Changing the interface of a minibinder for the chaperone NapD

The target is the chaperone NapD from Desulfobulbus sp., possibly a single domain of it.

Target sequence: MLIHTRLFMVVGGVVITVSPADKREVELALIKLMGVQVYGSDEEGNIIATITSEDEATMNTVIENINVLAPVTRVHIAYLNNDTVDDNFM

Starting binder sequence: SKKSLRKILHFLRQLKKQLKQIIEDVKKNGGDGNDNENDEELIKTLERAIKLLEKIIKKLEEELKND

Nothing here has been measured: all structures and effects on binding are a model's predictions.

1. The first mutant is Leu19→Glu + Leu52→Tyr, with the starting design as the reference. Leu19, in the binder's first helix, touches target Val15, while Leu52, in the second, lies against target Ser41, Asp42 and Ile48. Computed binding goes down, and the reference stays. No reliable binding pose emerges. A charge beside valine, a bulky ring in leucine's place, or both may be responsible.

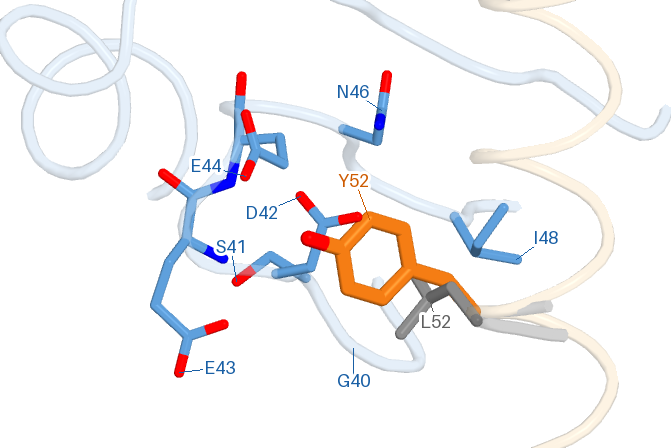
Leu52→Tyr laid onto the earlier design's pose, with the old side chain gray, the new one orange, and target residues, including Ser41, Asp42 and Ile48, blue. In every panel, a dashed line is a polar contact in that particular model; some don't hold up in repeat predictions, and the text doesn't count them.

2. Leu15→Glu + Leu42→Tyr replaces a first-helix leucine covering target Gly13 and a second-helix leucine touching target His76. The pair is predicted to be damaging and is dropped. The model cannot place this mutant with confidence. Since glycine has no side chain, binder residue 15 lies close to the target backbone, where burying a carboxylate is probably costly.

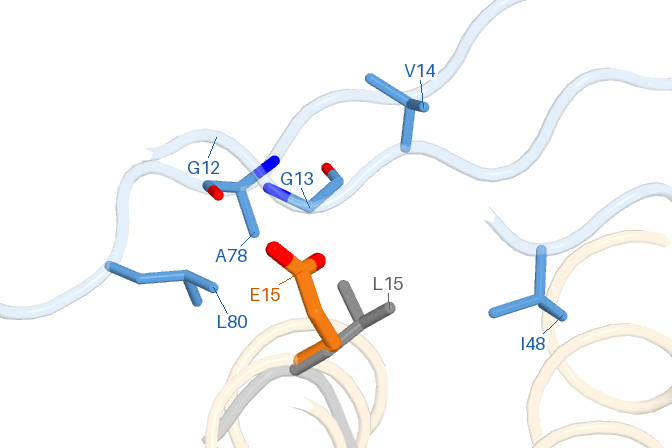
Leu15→Glu laid onto the earlier design's pose, near target Gly13, Ile48 and Ala78.

3. In Ser4→Arg + Leu42→Ile, the first-helix serine has no lasting partner, and the leucine meets target His76. Computed binding is essentially unchanged, so the reference is retained. Neither new residue holds a contact, although binder Arg48 gains a salt bridge to target Glu44. The leucine's contact appears dispensable, unless the bridge compensates for it.

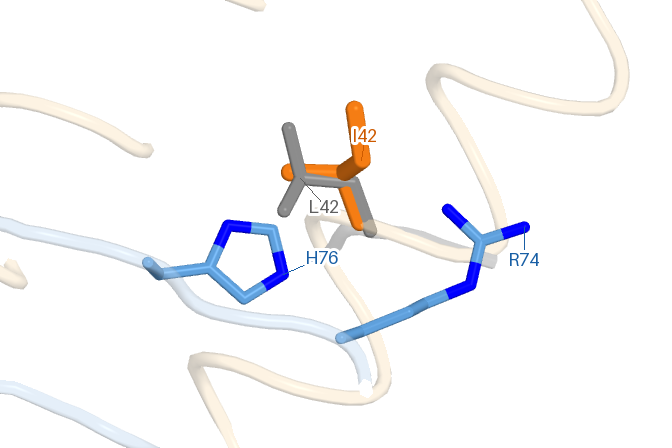
Leu42→Ile beside target Arg74 and His76.

4. Ile22→Phe + Leu52→Val enlarges a first-helix residue with no stable target contact and shortens the leucine lying on target Ser41, Asp42 and Ile48. By the score the mutant is inferior, and it is set aside. Its pose is uncertain. Valine has less reach than leucine and suits a helix less well, though the phenylalanine could also be at fault.

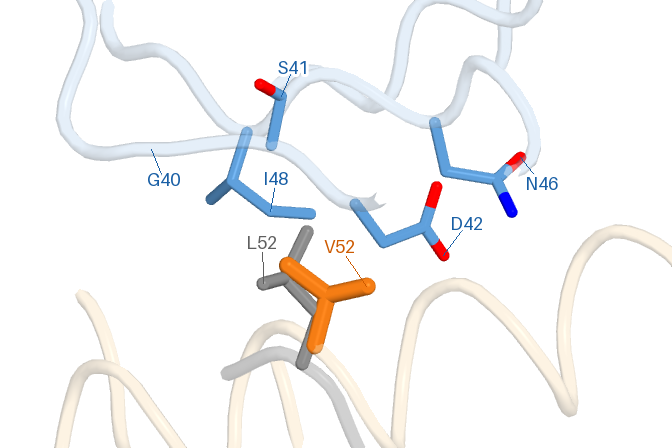
Leu52→Val with target Gly40, Ser41, Asp42, Asn46 and Ile48.

5. Lys7→Arg + Ile8→Val + Gln18→Glu alters the first helix. Lys7 has no regular partner, Ile8 touches target Tyr39, and Gln18 rests on target Ala78 while hydrogen-bonding to the backbone of target Tyr79. The changes are predicted to be tolerated, without gain, and are not kept. Val8 and Glu18 preserve the packing, but the hydrogen bond disappears, as does the contact of binder Leu42 with target His76. Neither seems essential here.

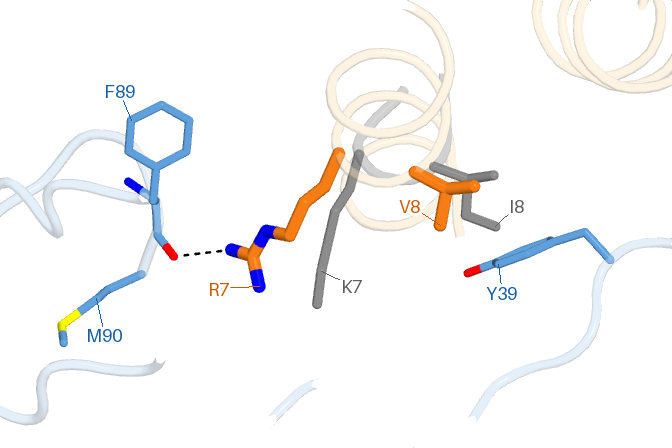
Lys7→Arg + Ile8→Val near target Tyr39, Phe89 and Met90.

6. Leu12→Phe + Leu53→Phe puts an aromatic ring in each helix. Leu12 sits against target Tyr39, and Leu53 only grazes target Ile48. The mutant is expected to reduce affinity and is discarded. No dependable complex is obtained, so contacts offer no explanation; the rings may crowd the space between the helices and the target.

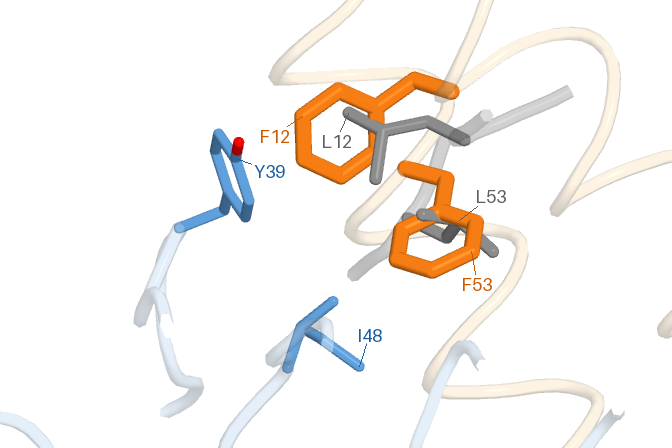
Leu12→Phe + Leu53→Phe beside target Tyr39 and Ile48.

7. Gln18→Asn + Ile22→Met shortens the amide that meets target Ala78 and Tyr79, and replaces an isoleucine lacking steady contacts with a flexible chain. Computed binding goes up sharply, and this mutant becomes the reference. Asn18 keeps both the packing and the backbone hydrogen bond. Met22 brushes target His76, which binder Leu42 ceases to touch. A shorter amide may be cheaper to immobilize, but these modest differences neither explain so large a gain nor show which change supplies it.

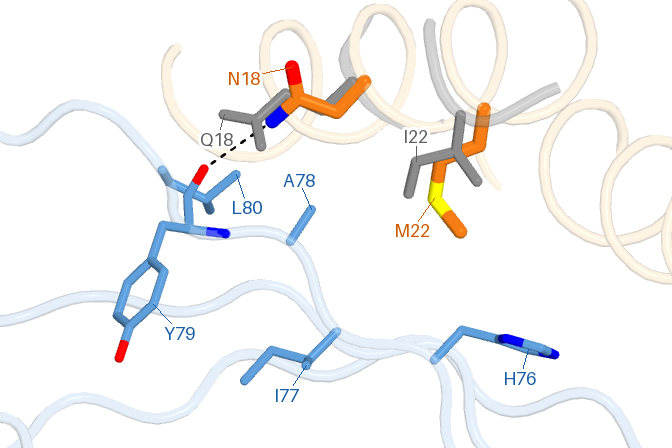
Gln18→Asn + Ile22→Met along the target segment from His76 to Leu80.

8. In Lys7→Arg + Glu41→Tyr, the lysine lightly touches target Asn82 and Val85, and the second-helix glutamate has no persistent contact. The combination is predicted to be severely damaging and is not adopted. The binder shifts: Arg7 finds no partner, Tyr41 skims target Thr17 and Arg74, and binder Gln14 loses its hydrogen bond to the backbone of target Asn81. As Arg7 is tolerated in mutant 5, suspicion falls mainly on position 41, although the reference differs.

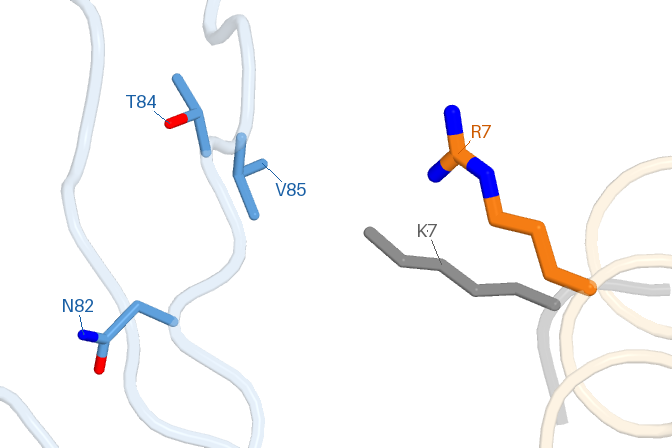
Lys7→Arg near target Asn82, Thr84 and Val85.

9. Phe11→Pro + Arg48→Lys removes a first-helix ring from target Val11, Leu80 and Asn82, and exchanges the second-helix residue touching target Glu44. The result is inferior by the score, leaving the reference in place. Pro11 contacts target Val11 and Gly12, and Lys48 forms a salt bridge with target Glu44, but the pose moves and binder Gln14 again loses its hydrogen bond. Proline, lacking a backbone amide hydrogen, probably distorts the helix.

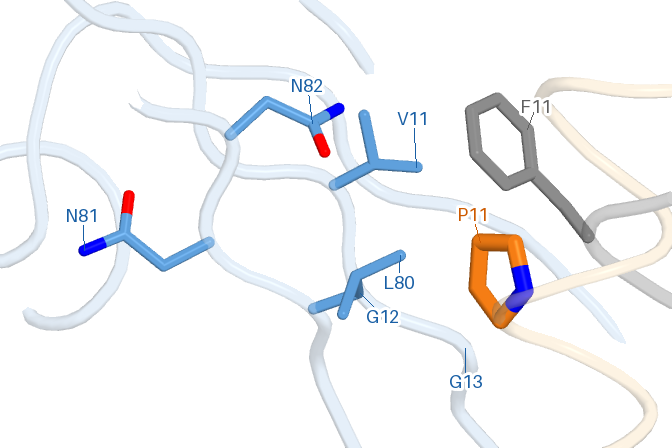
Phe11→Pro with target Val11, Gly12, Leu80 and Asn82.

10. Lys7→Arg + Ile23→Thr changes the lysine bordering target Asn82 and Val85 and a first-helix isoleucine with no regular target contact. Computed binding goes down, and neither change is kept. Arg7 makes a salt bridge to target Asp86, while binder Gln14 lets go of target Leu80 and Asn81. The bridge may not repay that loss, or threonine may weaken the binder's own packing.

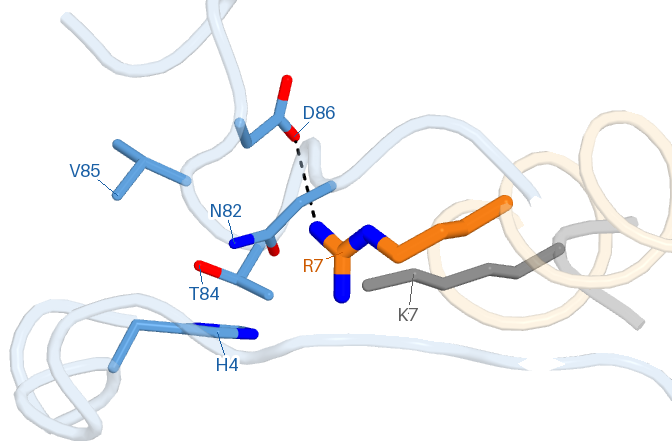
Lys7→Arg beside target Asn82, Val85 and Asp86.

11. Lys7→Ile + Leu15→Ser replaces the same lysine together with the leucine over target Gly13. This is expected to reduce affinity greatly, and the reference stands. The model finds no convincing placement. As with glutamate in mutant 2, a polar residue at binder position 15 plausibly sacrifices nonpolar cover of the target strand, though neither mutant tests that change alone.

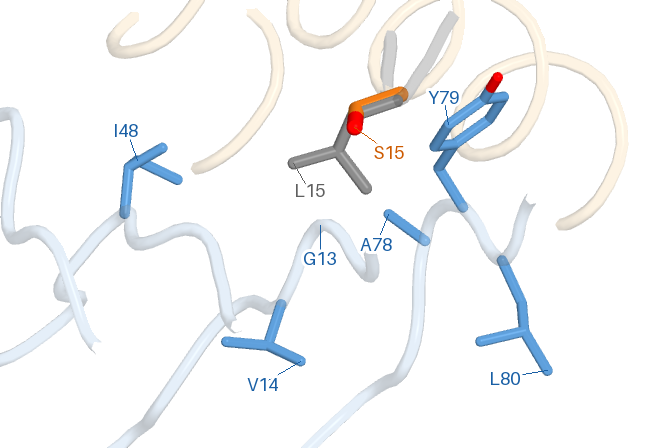
Leu15→Ser among target Gly13, Val14, Ile48 and Ala78.

12. Glu41→Arg + Arg48→Asn reverses a charge that has no fixed target partner and shortens the residue resting on target Glu44. Computed binding falls steeply, so both changes are dropped. Asn48 hydrogen-bonds to that glutamate and Arg41 stays unpaired, while binder Gln14 loses target Asn81 and binder Ile56 loses target Gly40. Together with mutant 8, this suggests that binder Glu41 matters in a way direct contacts do not reveal.

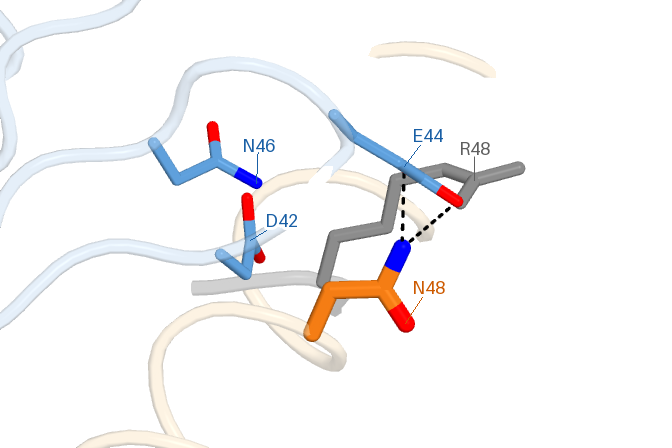
Arg48→Asn near target Asp42, Glu44 and Asn46.

13. Lys7→Tyr + Leu15→Met again changes the lysine near target Asn82 and Val85 and the leucine on target Gly13. The pair is predicted to be advantageous and joins the reference. Tyr7 leans on target Val85, and Met15 spans target Gly13 and Ala78. Binder Phe11 trades target Leu80 for Gly12, Gly13 and Thr50. Methionine, nonpolar and unbranched, may adapt well to this shallow surface, though the tyrosine could share the credit.

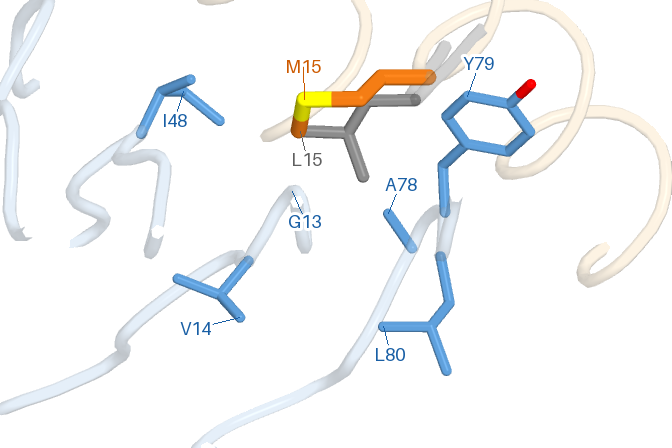
Leu15→Met among target Gly13, Val14, Ile48 and Ala78.

14. In Ser4→Arg + Arg48→Asn + Leu60→Ile, Ser4 is free of steady contacts, Arg48 meets target Glu44, and second-helix Leu60 just reaches target Tyr39. The mutant is equivalent by the score and is not carried forward. Arg4 hydrogen-bonds to the backbone of target Asn88, Asn48 grazes target Asp42, Glu44 and Asn46, and Ile60 disengages. Binder Arg48 thus seems replaceable, which points further toward Glu41→Arg as the trouble in mutant 12.

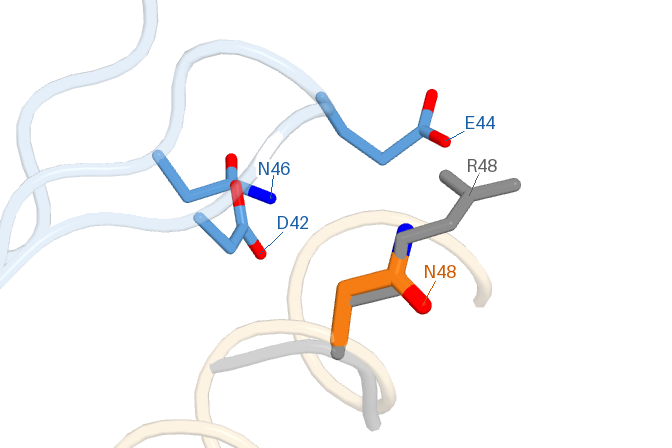
Arg48→Asn with target Asp42, Glu44 and Asn46.

15. Met15→Phe + Arg48→Asn + Leu52→Phe involves both helices. Met15 covers target Gly13 and Ala78, Arg48 touches target Glu44, and Leu52 nestles among target Gly40, Ser41, Asp42, Asn46 and Ile48. The set is predicted to be highly damaging and is rejected. No trustworthy pose results. Since Asn48 is tolerated in mutant 14, the likelier cause is that one or both rigid rings cannot fit so close to the target.

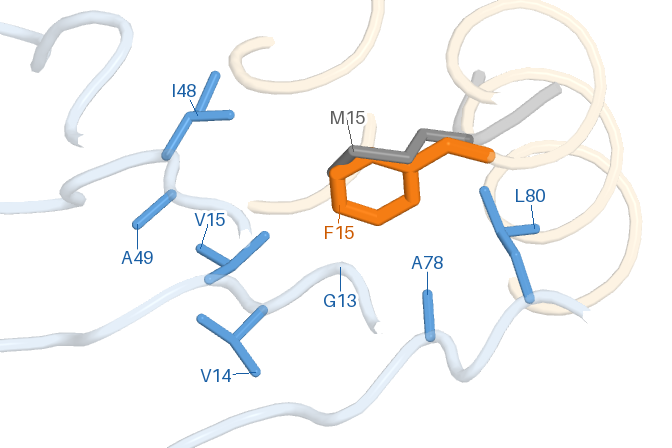
Met15→Phe near target Gly13, Val15, Ile48 and Ala78.

16. Next comes Ile8→Asn + Asn18→Arg + Ile56→Thr. Ile8 contacts target Tyr39, Asn18 now hydrogen-bonds to the backbone of target Ala78, and second-helix Ile56 lies across target Tyr39, Gly40 and Ile48. By the score this is far inferior, and the reference holds. Asn8 hydrogen-bonds to the tyrosine, which is also the only partner left to Thr56. Arg18 lies along target Ala78 and Tyr79 without the backbone bond, and binder Phe11 loses much of its packing. Reduced nonpolar burial probably contributes, but the changes cannot be separated.

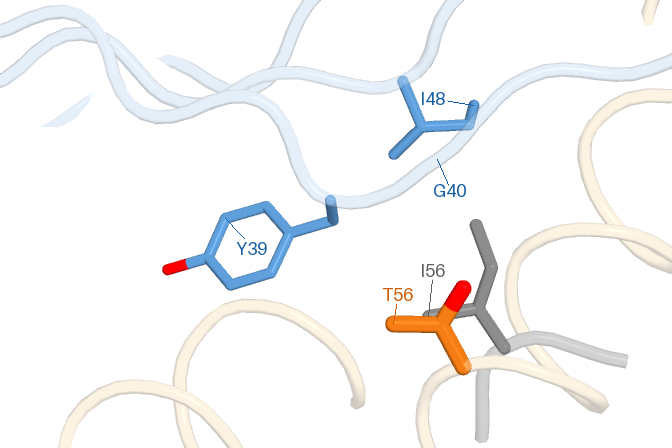
Ile56→Thr beside target Tyr39, Gly40 and Ile48.

17. Phe11→Ile + Leu60→Ile replaces the ring touching target Val11, Gly12, Gly13, Thr50 and Tyr79, and the leucine at the edge of target Tyr39. Computed binding stays about level, and the reference is unchanged. Ile11 keeps only target Tyr79, and Ile60 has no lasting contact. New packing of binder Asn18 on target Ala78 and binder Leu53 on target Ile48 may offset the losses.

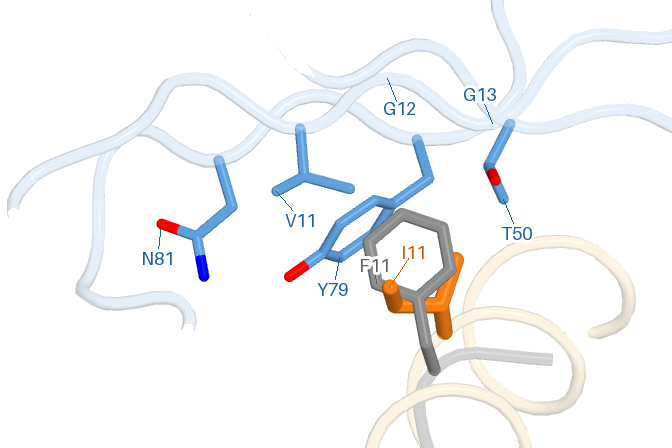
Phe11→Ile with target Val11, Gly13, Thr50 and Tyr79.

18. Phe11→Ile + Asp35→Pro + Leu46→Tyr removes the same broadly contacting ring and changes a loop aspartate and a second-helix leucine, neither steadily touching the target. The mutant is expected to enhance affinity and becomes the reference. Ile11 meets target Val11 and Tyr79, Tyr46 rests against target His76, and binder Met15 reaches target Ile48. In the binder's loop, Asp32 and Glu37 form salt bridges with target Arg74. Because Ile11 brings no gain in mutant 17, the benefit probably comes from the tyrosine's reach, from proline shaping the loop, or from both.

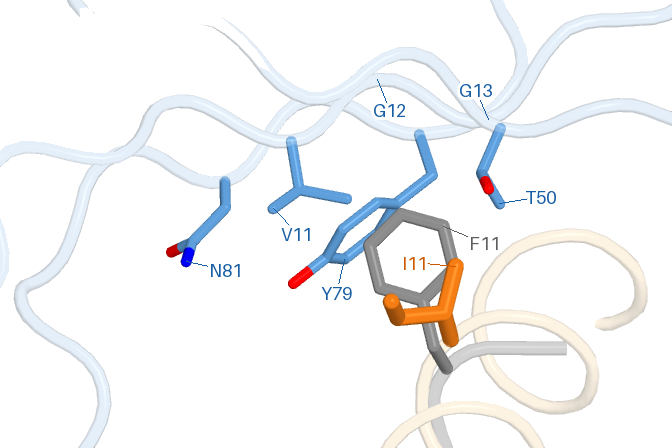
Phe11→Ile near target Val11, Gly12, Tyr79 and Asn81.

The best design overall is mutant 18, which carries Lys7→Tyr + Phe11→Ile + Leu15→Met + Gln18→Asn + Ile22→Met + Asp35→Pro + Leu46→Tyr. Its computed binding is far above that of the start, and its interface is predicted with confidence.

Final binder sequence: SKKSLRYILHILRQMKKNLKQMIEDVKKNGGDGNPNENDEELIKTYERAIKLLEKIIKKLEEELKND

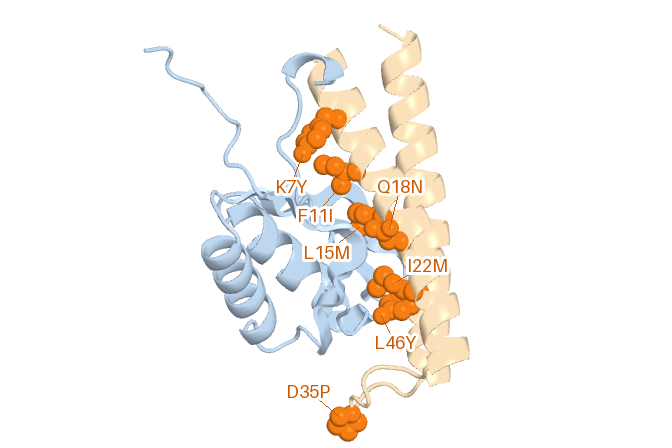
The whole final complex, with the target pale blue, the binder pale orange, and side chains that differ from the start as orange spheres.

For this target, the predictions favor two helices laying medium-sized nonpolar side chains across its strands. Binder position 15 suits methionine, over target Gly13, Val14, Ile48 and Ala78. Binder Leu52 and Ile56 cover target Gly40 and Ile48, binder Ile8 and Ile56 meet target Tyr39, and binder Leu19 and Ala49 meet target Val15. Position 11 accepts isoleucine or phenylalanine. Around this core, the favored design has a short amide at 18 bonding to the target backbone, methionine at 22, tyrosines at 7 and 46 against target Val11 and His76 respectively, and an acidic, proline-containing loop facing target Arg74.

The predictions disfavor polar residues at the core positions, aromatic rings at binder positions 12, 15, 52 and 53, valine at 52, proline within the first helix, and replacement of binder Glu41. An added salt bridge or hydrogen bond does not by itself ensure better computed binding. Because every mutant combines changes, each preference for a single position remains an inference.